Point mutations in an antibody Fv designed against a Spo0E-like sporulation regulatory protein

The target was a Spo0E-like sporulation regulatory protein from Eubacteriales.

Target sequence: MINISLTFDEEMKLYTLIKIELRHCIKEKRSYEKKLKKNEISEEWIKSTEHVMRYLDENIKAYKAIYNKLNKK

Starting Fv, numbered sequentially along each chain: VH: QVQLVQSGAEVKKPGSSVKVSCKASGGTFDDDGLHWVRQAPGQGLEWMGGIILLTEDPDYNQRFKGRVTITADESTSTAYMELSSLRSEDTAVYYCARTNPGEYFKSPLVYWGQGTLVTVSS VL: DIVMTQTPLSLSVTPGQPASISCRSSQSLVNSHGNTFLHWYLQKPGQSPQLLIYFASNRQSGVPDRFSGSGSGTDFTLKISRVEAEDVGVYYCMQTLYTPPTFGQGTKLEIK

Backbone model:
């Protein structure tokens, strides 16, 4: 466990950054899901695409956890 | 810029449910939180709950004891508040409201819908 | 729940005269950063609430400078330096630090 003290401005900037990154990851994952459904990803890239999507899931989980901590105090 | 347009007035019987919609325009739908506030005739304001639109994570006033369900549909830019097991005391104007775009969920409510009158009578 | 108590509940003012509305919370509204989560709203007759003052003392965009907010901790004041006819309505304080957010009872402002 790491404890840090943030000023209000630092906390609000972190909050905004986390929100932006979370939105980006969700939208990027949805884009890949749509392309896979429409067969718009060539067979040679399906495995790497699925790997990227797992990375996005891990990021989404982490960003949601941080976001909840900032909102709930 | 940001505009919130709510569904029309409703007349309901005790024990039934009502679902009020709030359509957002003029901004990014998932950029902030959306809250529901009600006002009984001649009375003050009461917060019912809100939702973090990006994560669809609702937060409720425990006073309503699970009778309130708040949801959102990004594809239509519309949020919903459903109140079940209606009582005559639930007769009120129901408002949706939002913060400034990109602001913290607990930030002040800046944009308000026009209100939806729900009348509960026998 | 945090109780917000407004005084007076009704206020009748001659145009051009000042007005003052008090709001007291049952707990401090100051968070760990020193920010005060107290806001003031005006609901004009037949309208939705509109934000006037946020974080105790900041005037919302478009709100005339005759409106000012002050206070910290548990005691807060909204002042109108010169009341105008368009200021008629019900004023509410609201806290957003604790869940559930809560409002004061409202202060009805009328013109004499």
């Amino acid at each position: 466990m790491i404890n840090i003290s943030l000023t209000f401005d630092e906390e609000m900037k972190l909050y905004t950054l986390i929100k932006i990154e979370l939105r980006h990851c969700i939208k990027e994952k949805r884009s890949y899901e749509k392309k896979l459904k429409k067969n718009e990803i060539s067979e040679e890239w399906i495995k790497s695409t699925e790997h990227v999507m797992r990375y996005l899931d891990e990021n989404i989980k982490a960003y949601k956890a941080i976001y909840n901590k900032l909102n709930k105090k | 810029q940001v505009q919130l347009v709510q569904s029309g007035a409703e007349v309901k019987k005790p024990g039934s449910s009502v679902k009020v919609s709030c359509k957002a325009s003029g901004g990014t739908f998932d950029d902030d939180g959306l809250h529901w506030v009600r006002q009984a005739p001649g009375q003050g304001l009461e917060w019912m709950g809100g939702i973090i639109l990006l994560t669809e994570d609702p937060d409720y006033n425990q006073r309503f004891k699970g009778r309130v369900t708040i949801t959102a549909d990004e594809s239509t830019s519309t949020a919903y508040m459903e109140l079940s097991s209606l009582r005559s005391e639930d007769t009120a104007v129901y408002y949706c409201a939002r913060t400034n775009p990109g602001e913290y969920f607990k930030s002040p409510l800046v944009y308000w819908g026009q209100g939806t009158l729900v009348t509960v009578s026998s | 729940d945090i109780v917000m108590t407004q005084t007076p509940l009704s206020l009748s003012v001659t145009p051009g005269q000042p007005a003052s509305i008090s709001c007291r919370s049952s707990q401090s509204l100051v968070n760990s950063h020193g920010n005060t989560f107290l806001h003031w709203y005006l609901q004009k007759p037949g309208q939705s609430p509109q934000l006037l003052i946020y974080f105790a003392s900041n005037r919302q965009s478009g709100v005339p400078d005759r409106f000012s907010g002050s206070g910290s901790g548990t005691d807060f004041t909204l002042k109108i330096s010169r009341v105008e006819a368009e200021d008629v309505g019900v004023y509410y304080c609201m806290q957003t630090l604790y869940t559930p957010p809560t409002f004061g009872q409202g202060t009805k402002l009328e013109i004499k």

All structures and outcomes described here were predicted by computation, and none was measured experimentally.

The first variant, G to N at heavy-chain position 33 in CDR-H1, was predicted to be beneficial. The glycine had made no consistent contact, whereas the asparagine hydrogen-bonded to target N71. Heavy-chain F105 also gained a backbone-to-backbone hydrogen bond with that residue and packed against target K72. An amide can both donate and accept hydrogen bonds, and pairing two of them may have helped to seat CDR-H3 on this helix. The variant became the parent sequence.

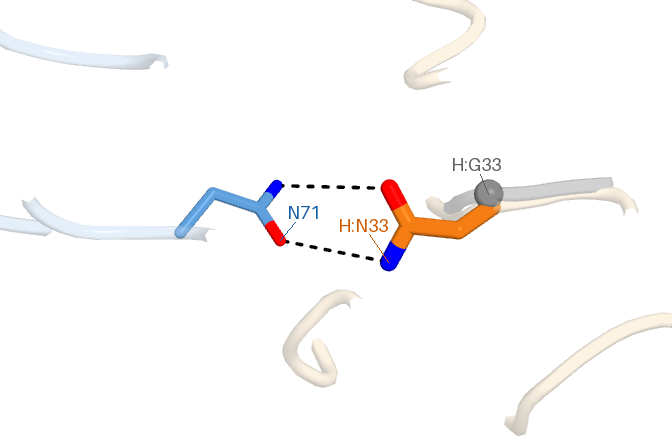
G to N at heavy-chain position 33, with the old residue in gray, the new side chain in orange and target N71 in blue. The close-ups each come from a single predicted structure, whose polar contacts are dashed; only those that persist from model to model count as bonds in the text.

Mutation of G to V at heavy-chain position 102 in CDR-H3 greatly reduced predicted binding. The glycine had only grazed target Y15 and K19, and the valine found no stable partner. Heavy-chain D31 gained a backbone hydrogen bond to target K19, but heavy-chain F105 lost its backbone pairing with target N71, and heavy-chain F105 and K106 both lost contacts with target K72. The β-branched valine may have distorted a loop that relied on the flexibility of glycine.

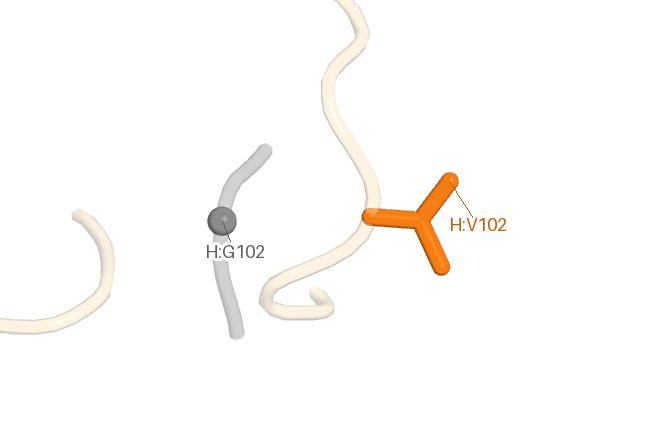
G to V at heavy-chain position 102.

In CDR-H2, T to E at heavy-chain position 55 was predicted to be strongly deleterious. The threonine had rested against target K64, Y67 and N68 and hydrogen-bonded to N68. The variant could not be placed reliably on the target, so its contacts were unknown. A long, charged side chain probably fitted this site poorly, despite the nearby lysine.

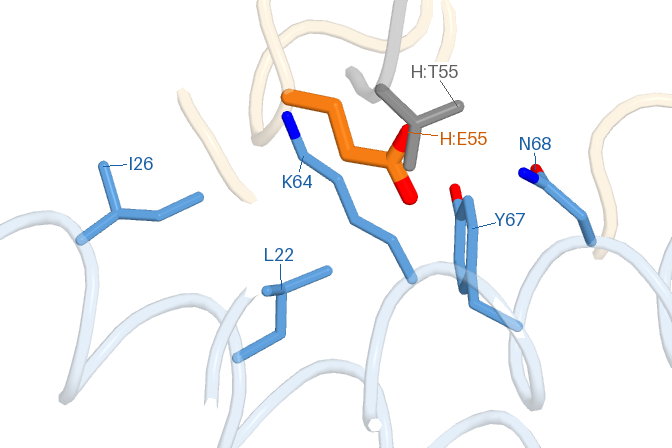
T to E at heavy-chain position 55, with target L22, I26, K64, Y67 and N68.

Predicted binding was also sharply reduced by D to S at heavy-chain position 31 in CDR-H1. The aspartate had formed salt bridges with target K19 and R23, and no dependable binding geometry emerged with serine. A neutral hydroxyl cannot replace these ion pairs, which suggested that the basic patch needed a negatively charged partner.

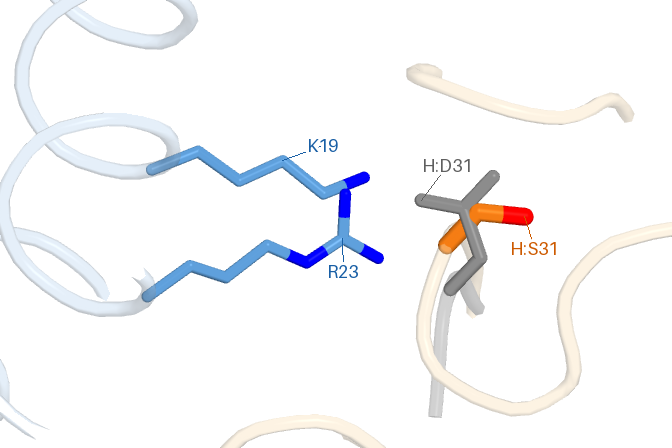
D to S at heavy-chain position 31, with target K19 and R23.

A variant with F to H at heavy-chain position 105 in CDR-H3 had greatly reduced predicted binding. The phenylalanine had lain against target N71 and K72 while its backbone hydrogen-bonded to N71. With histidine, the arrangement of the complex was uncertain. Histidine offers the same backbone groups, so its smaller, more polar ring was the likely cause.

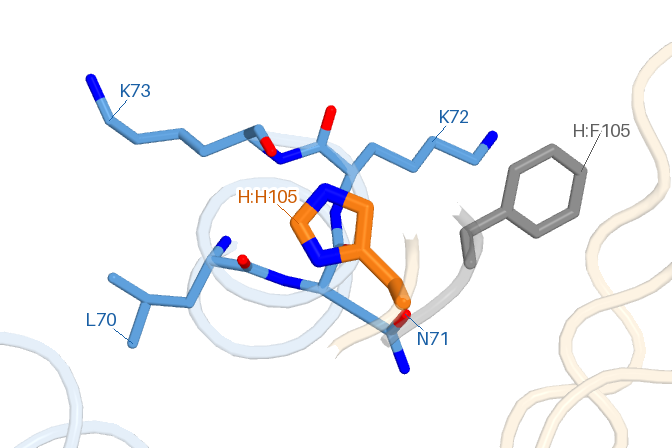
F to H at heavy-chain position 105, with target L70, N71, K72 and K73.

The adjacent mutation, Y to W at heavy-chain position 104, was predicted to be deleterious. The tyrosine had contacted target M12, Y15, L70 and N71. Tryptophan kept most of this packing and reached target F8, but no longer touched L70. The site appeared to accommodate another aromatic residue, although the larger indole probably matched it less well.

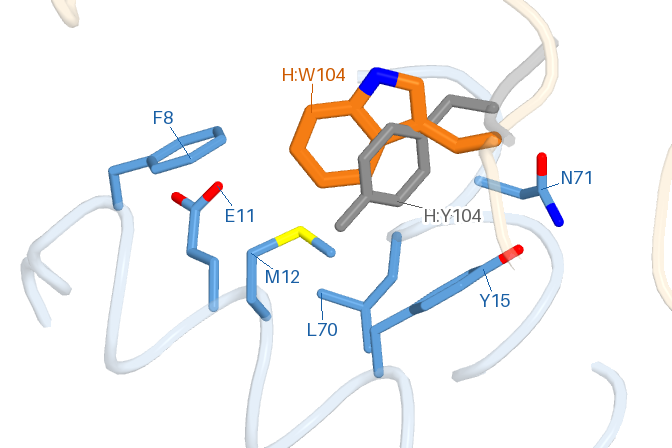
Y to W at heavy-chain position 104, with target F8, E11, M12, Y15, L70 and N71.

With F to R at heavy-chain position 105, predicted binding was greatly reduced. Arginine packed against target L70 and N71 but lacked the phenylalanine's backbone hydrogen bonds and its contact with target K72. Heavy-chain I52, D57 and Y104 lost interactions with target K72, N68 and Y15, respectively, although heavy-chain D31 gained a backbone hydrogen bond to target K19. Together with the histidine result, this pointed to a preference for a nonpolar ring. Nearby target lysines may also have disfavored a positive charge.

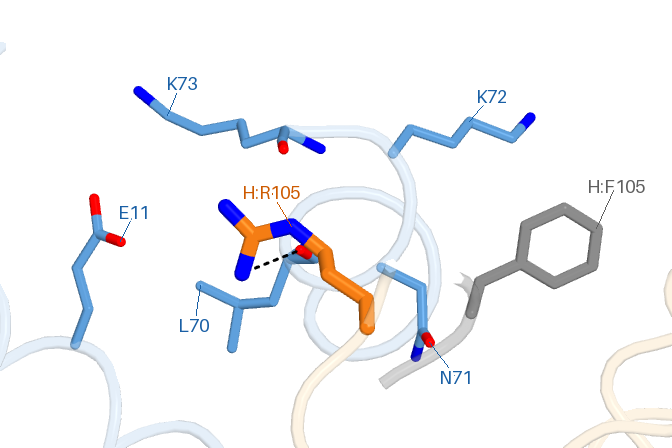
F to R at heavy-chain position 105, with target E11, L70, N71, K72 and K73.

Mutation of K to R at heavy-chain position 106 in CDR-H3 was predicted to be neutral. Lysine had hydrogen-bonded to the backbone of target K72 and leaned on K73, while arginine bonded to the backbone of both and leaned on K72. Either long, basic side chain seemed adequate at this end of the target, and the parent sequence kept its lysine.

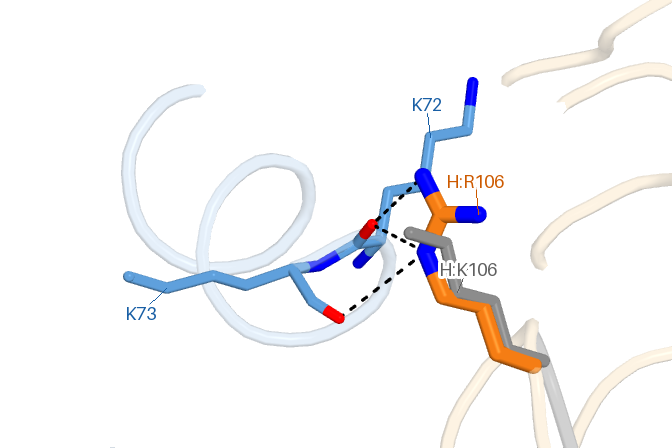
K to R at heavy-chain position 106, with target K72 and K73.

Predicted binding was reduced by G to K at heavy-chain position 102. Marginal contacts with target Y15 and K19 gave way to equally marginal ones with M12 and K19. As with valine, heavy-chain D31 gained a backbone hydrogen bond, while CDR-H3 lost contacts with target N71 and K72. The shared losses supported a role for glycine in shaping the loop, but the contacts did not explain why lysine cost less than valine.

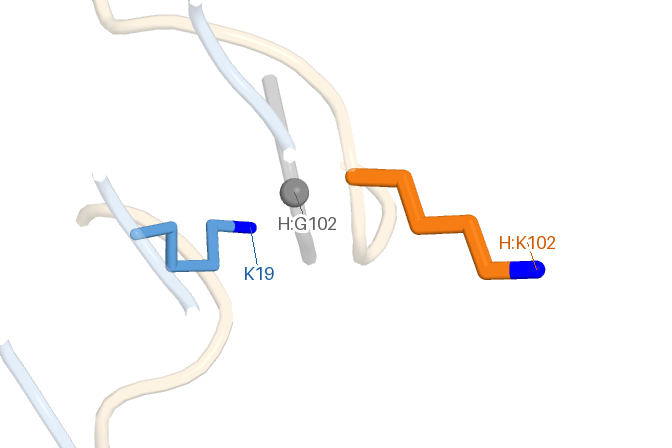
G to K at heavy-chain position 102, with target K19.

Changing N to D at heavy-chain position 33 was predicted to be highly deleterious. Asparagine had hydrogen-bonded to target N71, whereas the aspartate variant yielded no trustworthy model of the complex. Because the two residues are nearly identical in shape, the added charge or the missing hydrogen-bond donor was probably responsible.

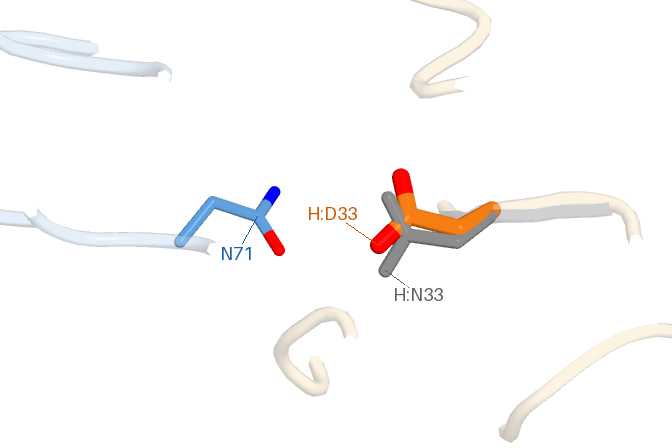
N to D at heavy-chain position 33, with target N71.

At the same site, N to Q at heavy-chain position 33 greatly reduced predicted binding. Glutamine still hydrogen-bonded to target N71. However, heavy-chain I52 lost its packing against target N68 and K72, and heavy-chain F105 lost its backbone pairing with target N71 while gaining contact with L70. The extra methylene may have preserved the amide interaction only by displacing the neighboring loops.

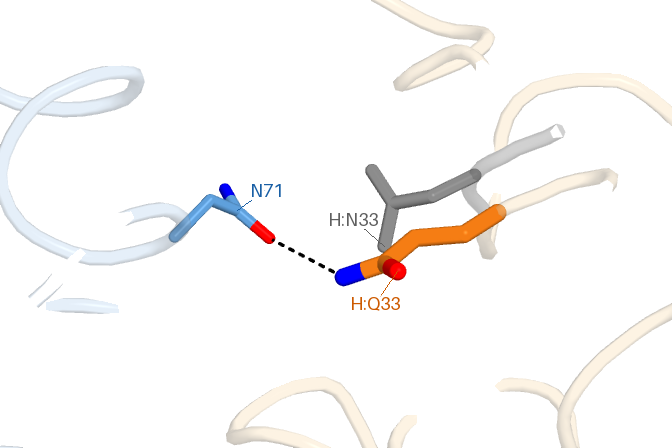
N to Q at heavy-chain position 33, with target N71.

With D to G at heavy-chain position 32 in CDR-H1, predicted binding was improved. Neither residue engaged the target consistently, and hydrogen bonds were lost from heavy-chain D57 to target N68 and from heavy-chain K106 to the backbone of target K72. The contacts therefore did not account for the result. Glycine may have relaxed the loop or eased repulsion within a run of aspartates. This variant, which retained heavy-chain N33, became the parent sequence.

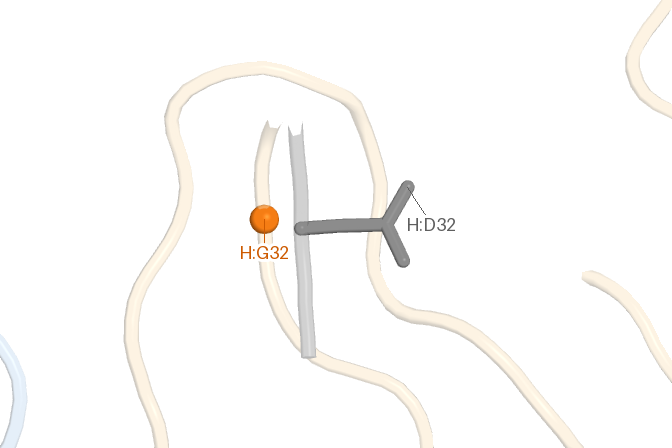
D to G at heavy-chain position 32.

Mutation of I to W at heavy-chain position 52 in CDR-H2 was predicted to be strongly deleterious. Isoleucine had packed against target Y67, N68, N71 and K72, of which tryptophan retained only Y67. Heavy-chain N33 lost its hydrogen bond to target N71, and heavy-chain L54 and T55 came away from target Y67. New salt bridges, from heavy-chain D30 and E74 to target K27 and from heavy-chain D57 to target K64, did not compensate. The bulky ring appeared to have shifted the Fv on the target.

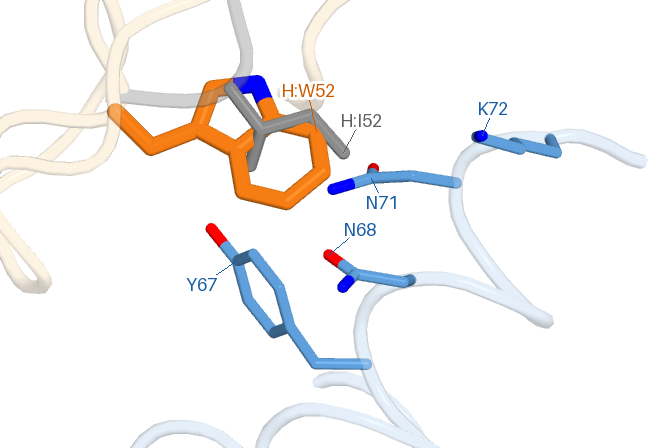
I to W at heavy-chain position 52, with target Y67, N68, N71 and K72.

The variant with T to I at heavy-chain position 55 showed sharply reduced predicted binding. Isoleucine kept the packing against target K64, Y67 and N68 and added L22, while heavy-chain L54 reached target I26. However, target N68 lost both the threonine's hydrogen bond and its contact with heavy-chain D57. Considered alongside the glutamate variant, this suggested that a small hydroxyl-bearing residue mattered more here than extra hydrophobic surface.

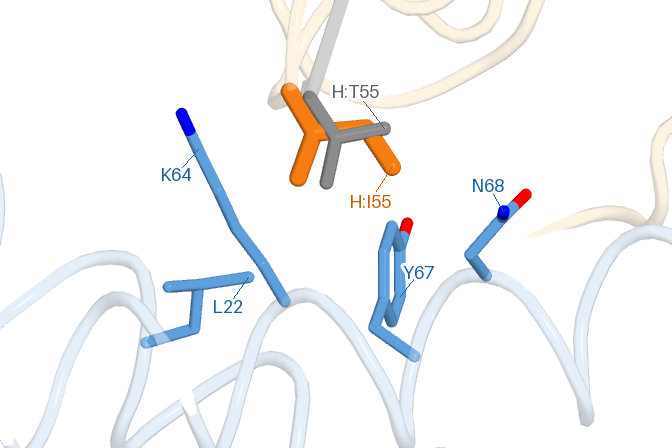
T to I at heavy-chain position 55, with target L22, K64, Y67 and N68.

In CDR-H3, E to H at heavy-chain position 103 was predicted to be highly deleterious. Both residues made a backbone hydrogen bond to target Y15, so the contacts offered no explanation. The glutamate may have supported the loop or provided longer-range attraction to basic target residues.

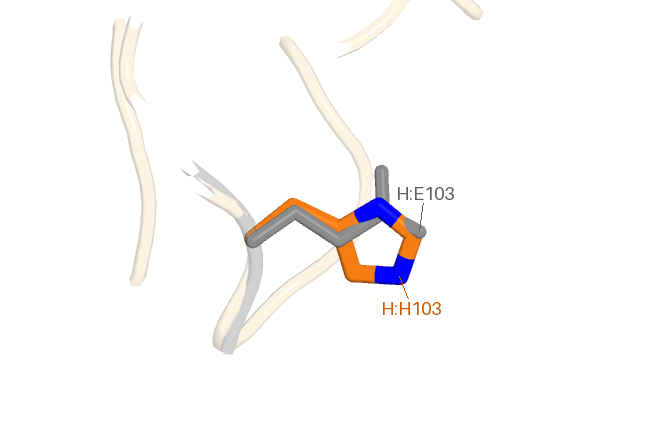
E to H at heavy-chain position 103.

The best design combined D to G at heavy-chain position 32 with G to N at heavy-chain position 33. Its predicted binding was greatly improved over that of the starting Fv, and its interface was modelled with moderate confidence.

Final Fv: VH: QVQLVQSGAEVKKPGSSVKVSCKASGGTFDDGNLHWVRQAPGQGLEWMGGIILLTEDPDYNQRFKGRVTITADESTSTAYMELSSLRSEDTAVYYCARTNPGEYFKSPLVYWGQGTLVTVSS VL: DIVMTQTPLSLSVTPGQPASISCRSSQSLVNSHGNTFLHWYLQKPGQSPQLLIYFASNRQSGVPDRFSGSGSGTDFTLKISRVEAEDVGVYYCMQTLYTPPTFGQGTKLEIK

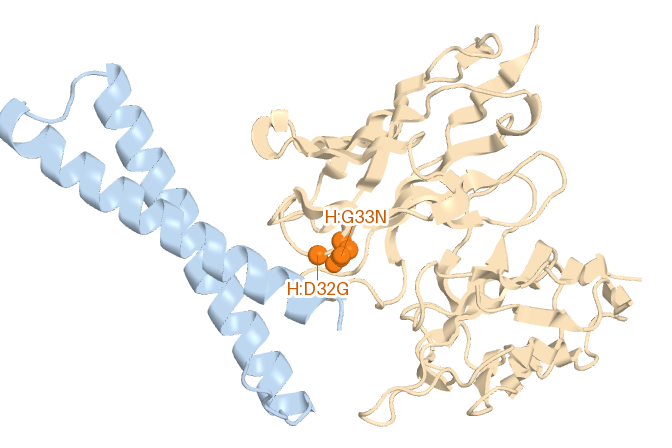
The final complex, with the target in pale blue, the Fv in pale orange and the mutations at heavy-chain positions 32 and 33 as orange spheres.

Overall, the predictions favored a close fit to the target helix running from K64 to K72. On the heavy chain, this meant a short neutral amide at position 33, a compact aliphatic residue at 52, a small hydroxyl-bearing residue at 55 and a nonpolar aromatic ring at 105. They also favored an acid at heavy-chain position 31 facing target K19 and R23, glycine at heavy-chain positions 32 and 102, glutamate at 103 and tyrosine at 104, with either lysine or arginine at 106. Heavy-chain D30, L54, D57 and E74 and light-chain H33 completed the modelled interface but were not varied. The predictions disfavored added bulk at heavy-chain positions 52, 55, 102 and 104, a charged or longer replacement for the asparagine at 33, a polar residue at 105 and removal of the acids at 31 and 103, even where the mutation brought new contacts.